Client: The target is a MarR family winged helix-turn-helix transcriptional regulator from Alphaproteobacteria: MSAHQVLLDNIEATLKDAGVPRLSWYDALLEIDKADAEGIRPFELKERLLLPQYGMSRLLDRMEKAGFIDRQDVEDDGRGQVVRLTHKGRSIRQTMWPVYAEALTRLVEQRVTKDEATELARLLRKITGLKS

The starting nanobody, numbered sequentially: QVQLQESGGGLVQAGGSLRLSCAASRSHSNFLFMNWYRQPPGMQRELVATITAPGSGKYADSVKGRFTISRDRARNTVYLQMNSLKPEDTGVYYCNAEAFDSDGDELAEYWGQGTQVTVSS

Predicted structure:
Amino acid sequence: MSAHQVLLDNIEATLKDAGVPRLSWYDALLEIDKADAEGIRPFELKERLLLPQYGMSRLLDRMEKAGFIDRQDVEDDGRGQVVRLTHKGRSIRQTMWPVYAEALTRLVEQRVTKDEATELARLLRKITGLKS
Amino acid sequence: QVQLQESGGGLVQAGGSLRLSCAASRSHSNFLFMNWYRQPPGMQRELVATITAPGSGKYADSVKGRFTISRDRARNTVYLQMNSLKPEDTGVYYCNAEAFDSDGDELAEYWGQGTQVTVSS
């Protein structure tokens, strides 16, 4: 039984109902934002994500189409793209935390034990970069 | 299918106020962004105000301090309160909204038909 997968599925459904990006998008937005003006290469980004990502190119394509990121070739062998947030992407990353927190808190209070809620809170703090 | 309908436009004297409304036709649509654009006579459409799902507003410099965007999620409606109106604010005002599709993979964009605002001197 994979209780954590059932929990994640319920969280994603709640986030979808709130109209916000799914956790995998927010995870990526956060890590790209941390790289700031330097940008981050897709390989490095994949290694930093909290949530496993199996379709990095597809994820980045969708985030770019949504206008959240830009990709830029660096001057080398053409395999050196960097990814940066757009103004729209930074705006979403910076303002979405309360929406994510509210949705997850409501779901946690209705669906998980106190111990499970504590572990989820730890993961959320890691995702947001907040220190306890 | 989502439809947006603006209302509240009209003719007003300079210094006056108007409140624009934009209602979505379906209650199940949870928009990530709701925006107001305007198109002055003979000019390109320009962004006026944006509100995100958390409800914080951002504004073009030309309207900052005079216009306020707000959102009623229960009614799936966004408002633009326009105070201290100037003749330069004349134009067609369009509601625009962005929401993820049912799969959560694509951010779709929706436009209203526009409402005329005319500010006389």
């Amino acid at each position: 039984m994979s209780a954590h997968q059932v929990l994640l599925d319920n969280i994603e459904a709640t986030l979808k109902d709130a109209g916000v990006p799914r956790l995998s998008w927010y995870d990526a937005l956060l890590e790209i934002d941390k790289a700031d003006a330097e940008g981050i290469r897709p390989f490095e980004l994949k290694e930093r994500l909290l949530l496993p990502q199996y379709g990095m190119s597809r994820l980045l394509d969708r985030m770019e189409k949504a206008g959240f990121i830009d990709r830029q070739d660096v001057e080398d062998d053409g395999r050196g793209q960097v990814v940066r947030l757009t103004h729209k992407g930074r705006s979403i990353r910076q303002t979405m935390w309360p929406v994510y927190a509210e949705a997850l808190t409501r779901l946690v209070e209705q669906r998980v034990t106190k111990d499970e809620a504590t572990e989820l809170a730890r993961l959320l703090r890691k995702i947001t970069g907040l220190k306890s | 299918q989502v439809q947006l309908q603006e209302s509240g436009g009209g003719l007003v004297q300079a210094g006056g106020s108007l409140r624009l409304s934009c209602a979505a036709s379906r209650s199940h649509s949870n928009f990530l962004f709701m925006n107001w654009y305007r198109q002055p006579p003979g000019m390109q459409r320009e962004l006026v105000a944006t509100i995100t799902a958390p409800g914080s507003g951002k504004y073009a410099d030309s309207v900052k301090g005079r216009f306020t965007i707000s959102r009623d999620r229960a009614r799936n409606t966004v408002y633009l309160q326009m105070n201290s109106l100037k003749p330069e604010d004349t134009g067609v005002y369009y509601c625009n909204a962005e929401a993820f599709d049912s799969d959560g993979d694509e951010l779709a964009e929706y436009w209203g038909q526009g409402t005329q605002v005319t500010v006389s001197s």

Consultant: Every structure and binding outcome here is a computed prediction, not a measurement.

Client: The first mutant carries F100V and E106D. In the binder's CDR3, F100 rests on target V20, P21 and W25, and E106 forms a salt bridge with target K65. Should it bind worse than our baseline, the starting design?

Consultant: Yes, far worse by prediction, with no reliable bound pose. Valine probably cannot cover that hydrophobic patch, though the shorter acid at 106 may contribute.

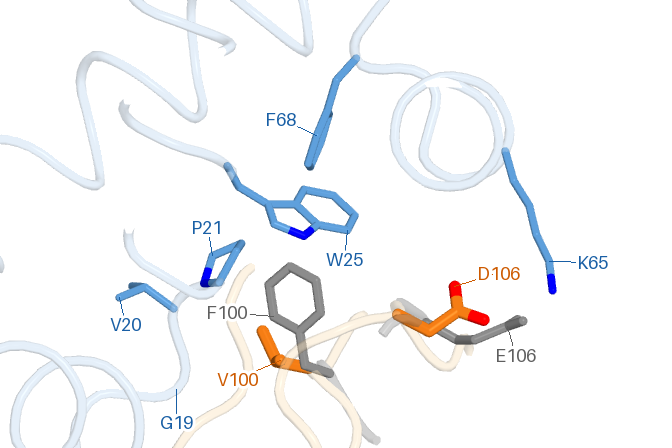
F100V and E106D near target V20, P21, W25 and K65, with old side chains gray, new ones orange and target residues blue. Each close-up shows one of several predicted models, with close polar atoms joined by dashes; the text counts only contacts that most of the models share.

Client: P54 in CDR2 sits against target T95, and D103 in CDR3 makes a backbone hydrogen bond to target R22. Does P54D with D103W weaken or strengthen binding?

Consultant: It weakens predicted binding. W103 keeps the bond, but D54 only grazes T95, and binder N30 stops resting on target D17. Losing proline's rigid, nonpolar ring may be the cost.

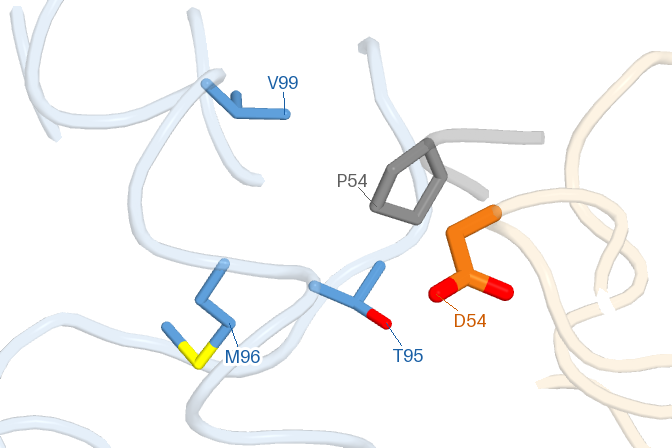
P54D near target T95, M96 and V99.

Client: F100S changes the ring on the hydrophobic patch, and S102N changes a CDR3 serine whose backbone bonds to target K16. Does this mutant lose or gain affinity?

Consultant: It loses much of its predicted affinity and finds no convincing pose. Serine at 100 is likely too small and polar for the patch.

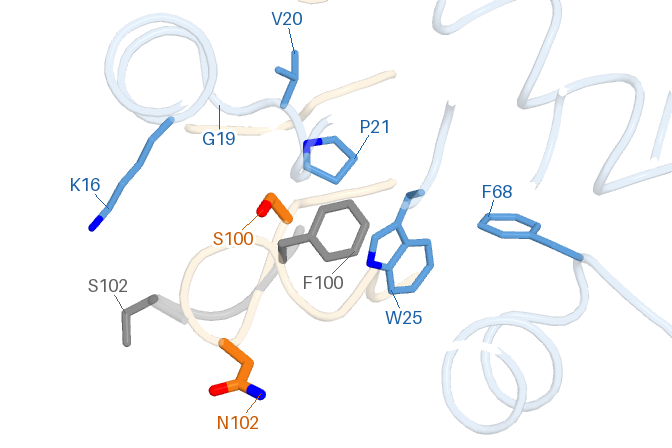
F100S and S102N near target K16, V20, P21 and W25.

Client: True or false: F100N with S102T, at those same contacts, strengthens binding.

Consultant: False; modelled binding gets far weaker, and the placement is uncertain. Each mutant lacking the ring carries a second mutation, but together they suggest that the ring matters.

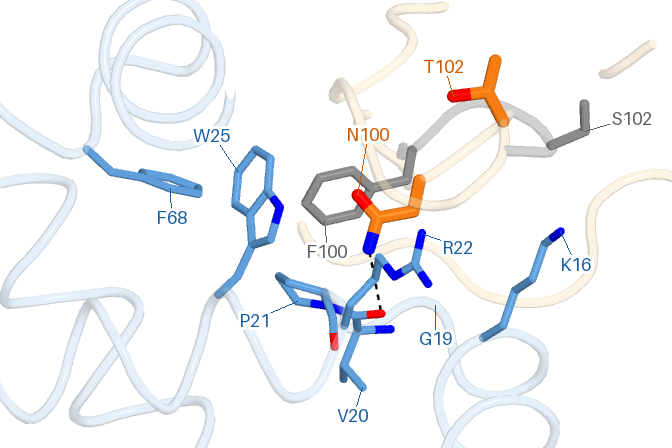
F100N and S102T near target K16, V20, P21 and W25.

Client: S56 in CDR2 has no stable target contact, while S102 has its backbone bond to target K16. Does S56R with S102D give better affinity than the baseline?

Consultant: No, predicted affinity is about equal, so the baseline stays. R56 finds no lasting partner, and D102 keeps the bond, presumably because it needs only the backbone.

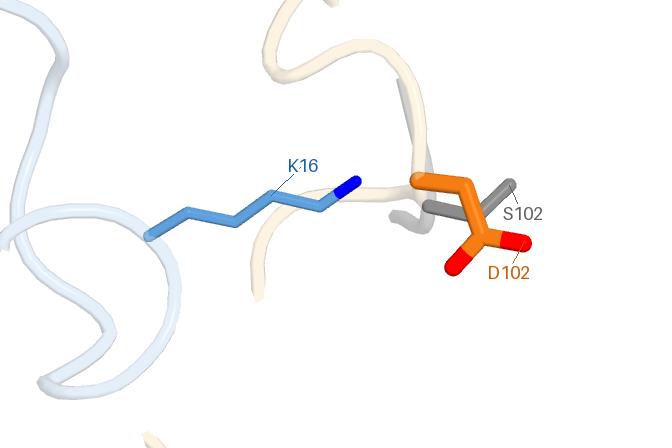
S102D near target K16.

Client: In CDR3, D103 bonds to target R22, D105 forms salt bridges with target R22 and R62, and L107 lies against target A66 and F68. Should D103P, D105E and L107F together bind worse?

Consultant: Yes, expected binding is far worse, with no dependable pose. Proline may distort the loop, or the larger side chains may not fit; these effects cannot be separated.

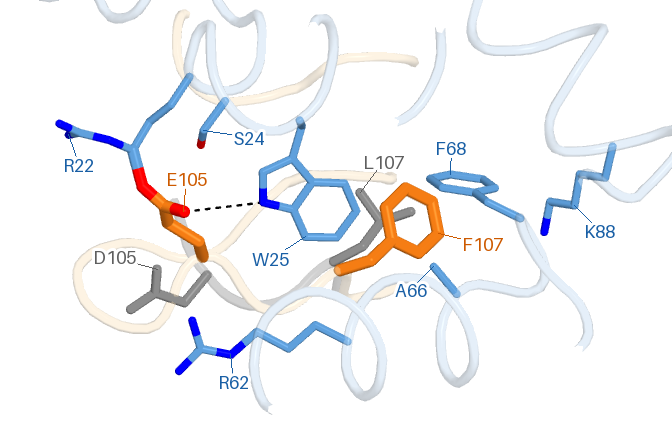
D105E and L107F near target R22, R62, A66 and F68.

Client: N30 in CDR1 hydrogen-bonds to the backbone of target D17, F100 covers the hydrophobic patch, and D103 bonds to target R22. Do N30E, F100Y and D103R weaken or strengthen binding?

Consultant: They weaken computed binding sharply, leaving no trustworthy pose. Charge repulsion is plausible, with glutamate placed near target D17 and arginine near target R22, but no single mutation can be blamed.

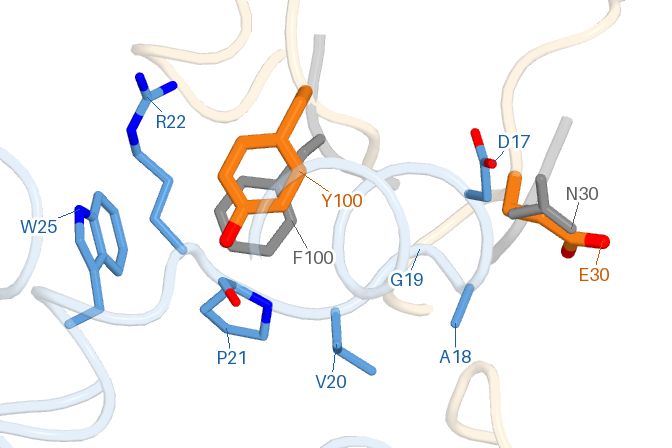
F100Y and N30E near target D17, V20, P21 and W25.

Client: Next come S56R, F100Y and G104L. S56 has no regular partner, F100 covers the patch, and G104 in CDR3 brushes target R22 and W25. Is affinity lost or gained?

Consultant: Predicted affinity is gained, and this becomes the baseline. Y100 keeps the patch, R56 stays free, and L104 skims target R62. Binder F33 and S102 now press on target F68 and K16 respectively, and binder D105 hydrogen-bonds to target W25, although N30's packing and D103's bond are lost. Tyrosine evidently fits, and replacing flexible glycine may reshape the loop, but neither mutation is isolated.

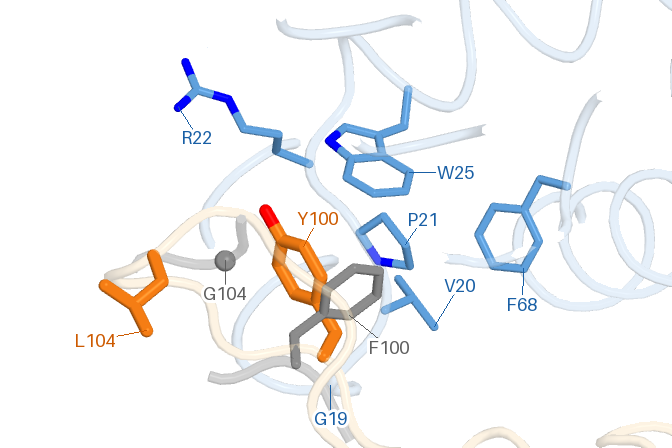
F100Y and G104L near target V20, P21, R22 and W25.

Client: F33 in CDR1 contacts target F68, K88 and I92; S102 touches target K16; D105 lies against target R22 and bonds to W25 and R62. True or false: F33Y, S102T and D105N strengthen binding.

Consultant: False; predicted binding falls steeply, without a clear pose. Asparagine lacks the charge for the salt bridge to R62, and the added hydroxyl at 33 may suit its hydrophobic surroundings poorly.

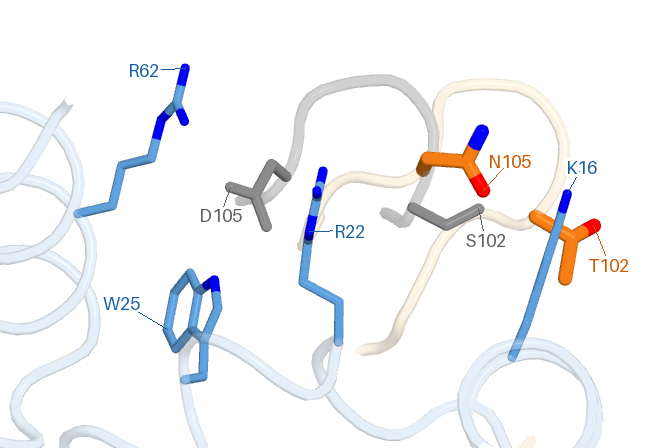
D105N and S102T, overlaid on the baseline pose, near target K16, R22, W25 and R62.

Client: L32 in CDR1 nestles against target V20 and I92, while E106 now only brushes target R62 and K65. Does L32I with E106S give better affinity?

Consultant: No, far poorer modelled affinity. I32 contacts target S91 and I92, leaving V20, and S106 grazes target A66. Binder Y100 gains target F68, but the newly acquired contacts of F33, S102 and D105 disappear. Isoleucine's different branching may unsettle the fit, though the lost charge at 106 could also matter.

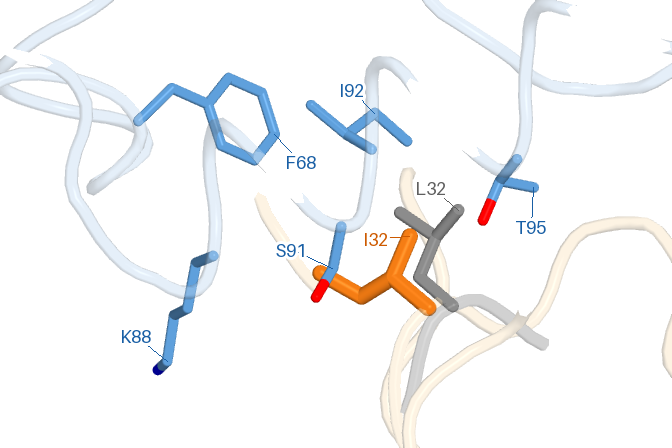
L32I, with the old binder overlaid on the new pose, near target S91 and I92.

Client: Y100 covers target V20, P21 and W25, and E106 lightly touches target R62 and K65. Should Y100D with E106Q bind worse than the baseline?

Consultant: Yes, far worse in the prediction, with no credible pose. Putting a charge where the ring meets a hydrophobic surface is the likeliest cause.

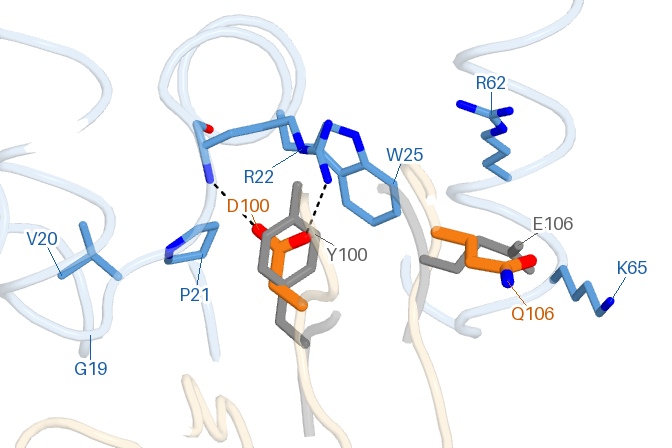
Y100D and E106Q near target V20, P21, W25, R62 and K65.

Client: S29 in CDR1 makes no consistent contact, and K58 in CDR2 just reaches target H87. Does S29H with K58Y weaken or strengthen binding?

Consultant: It strengthens predicted binding, and both mutations join the baseline. Y58 settles against H87, while H29 has no stable partner. That points to the tyrosine, whose ring offers histidine a broad surface, though an indirect effect of H29 remains possible.

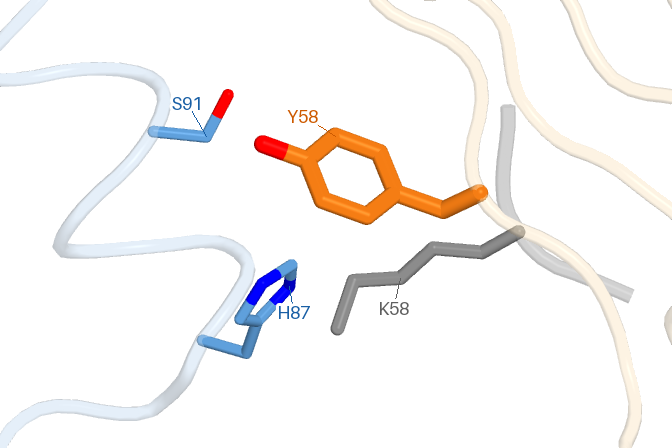
K58Y near target H87 and S91.

Client: L32 contacts target V20 and I92, E98 in CDR3 forms a salt bridge with target K88, and L107 meets target A66 and F68. Do L32N, E98Q and L107V lose or gain affinity?

Consultant: They lose heavily in computed affinity, and no reliable pose emerges. Reducing hydrophobic surface while neutralizing the acid probably removes too much support.

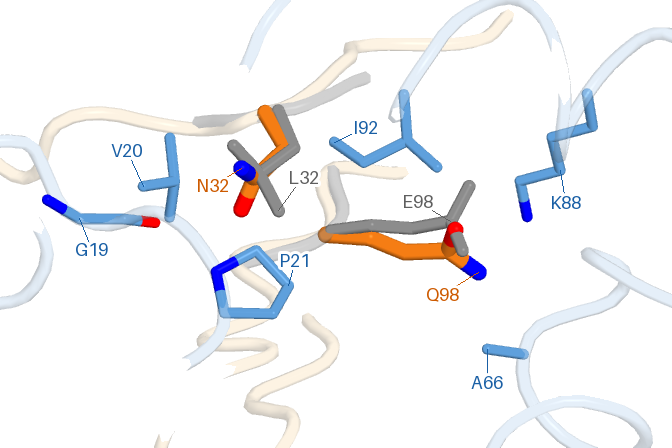
L32N and E98Q, overlaid on the baseline pose, near target V20, K88 and I92.

Client: L32 rests on target V20 and I92, Y58 on target H87, and L104 skims target R62. True or false: L32E, Y58K and L104F strengthen binding.

Consultant: False; expected binding is far weaker, and the pose is unresolved. A charge between V20 and I92 is probably costly, as is giving up the ring at 58. The effect of L104F is unclear.

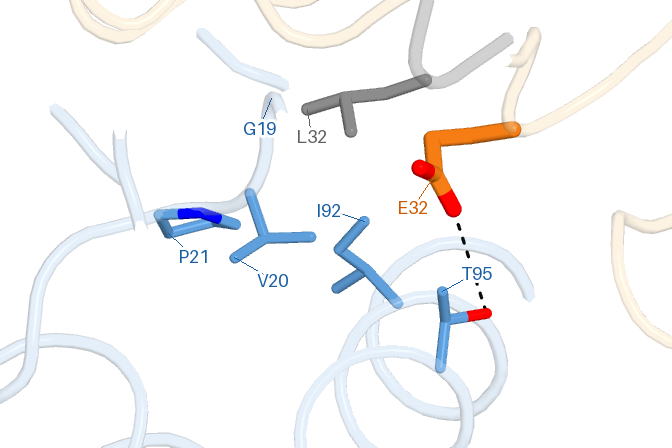
L32E near target V20, P21 and I92.

Client: E98 pairs with target K88, and S102 leans on target K16. Does E98Q with S102D give better affinity?

Consultant: No, far poorer predicted affinity. D102 forms salt bridges with target K16 and R22, but Q98 only brushes target F68, K88 and I92, and the pose shifts. Binder L32 leaves I92, binder F33 trades F68 and K88 for target T95 and M96, and binder T52 reaches target V99. Since S102D is tolerated in an earlier mutant, the lost bridge to K88 is the likelier cause.

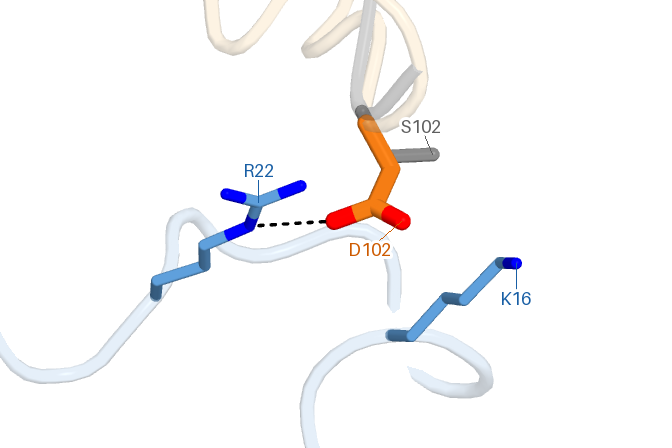
S102D near target K16 and R22.

Client: Which design comes out best?

Consultant: The one carrying S29H, S56R, K58Y, F100Y and G104L. It is predicted to bind far better than the start, with moderate confidence in its interface: QVQLQESGGGLVQAGGSLRLSCAASRSHHNFLFMNWYRQPPGMQRELVATITAPGRGYYADSVKGRFTISRDRARNTVYLQMNSLKPEDTGVYYCNAEAYDSDLDELAEYWGQGTQVTVSS

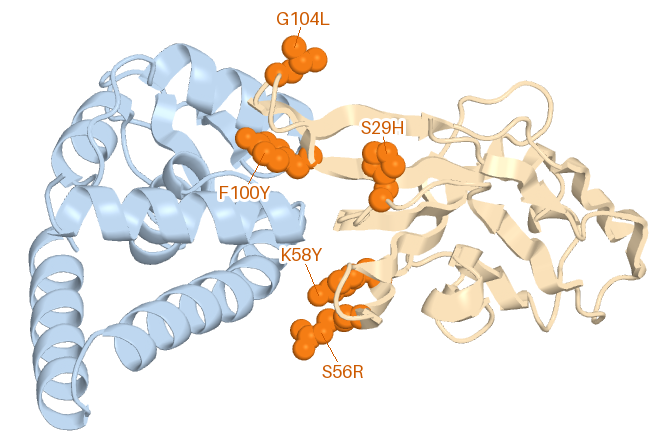
The final complex, with the target pale blue, the binder pale orange and the mutated side chains as orange spheres.

Client: What does this target want from a binder?

Consultant: The predictions favor an aromatic ring at binder position 100 over target V20, P21 and W25, with L32, F33 and L107 covering the hydrophobic surface around target V20, I92, F68 and A66. They favor the acids E98 and D105 facing target K88 and R62, tyrosine at 58 against target H87, and proline at 54 against target T95. Leucine at 104 may help indirectly.

They disfavor small or charged replacements at 100, polar or beta-branched residues at 32, and neutralizing either acid; new salt bridges at 102 do not make up for losing the one at 98. Because every mutant combines mutations, these preferences for individual positions remain inferences.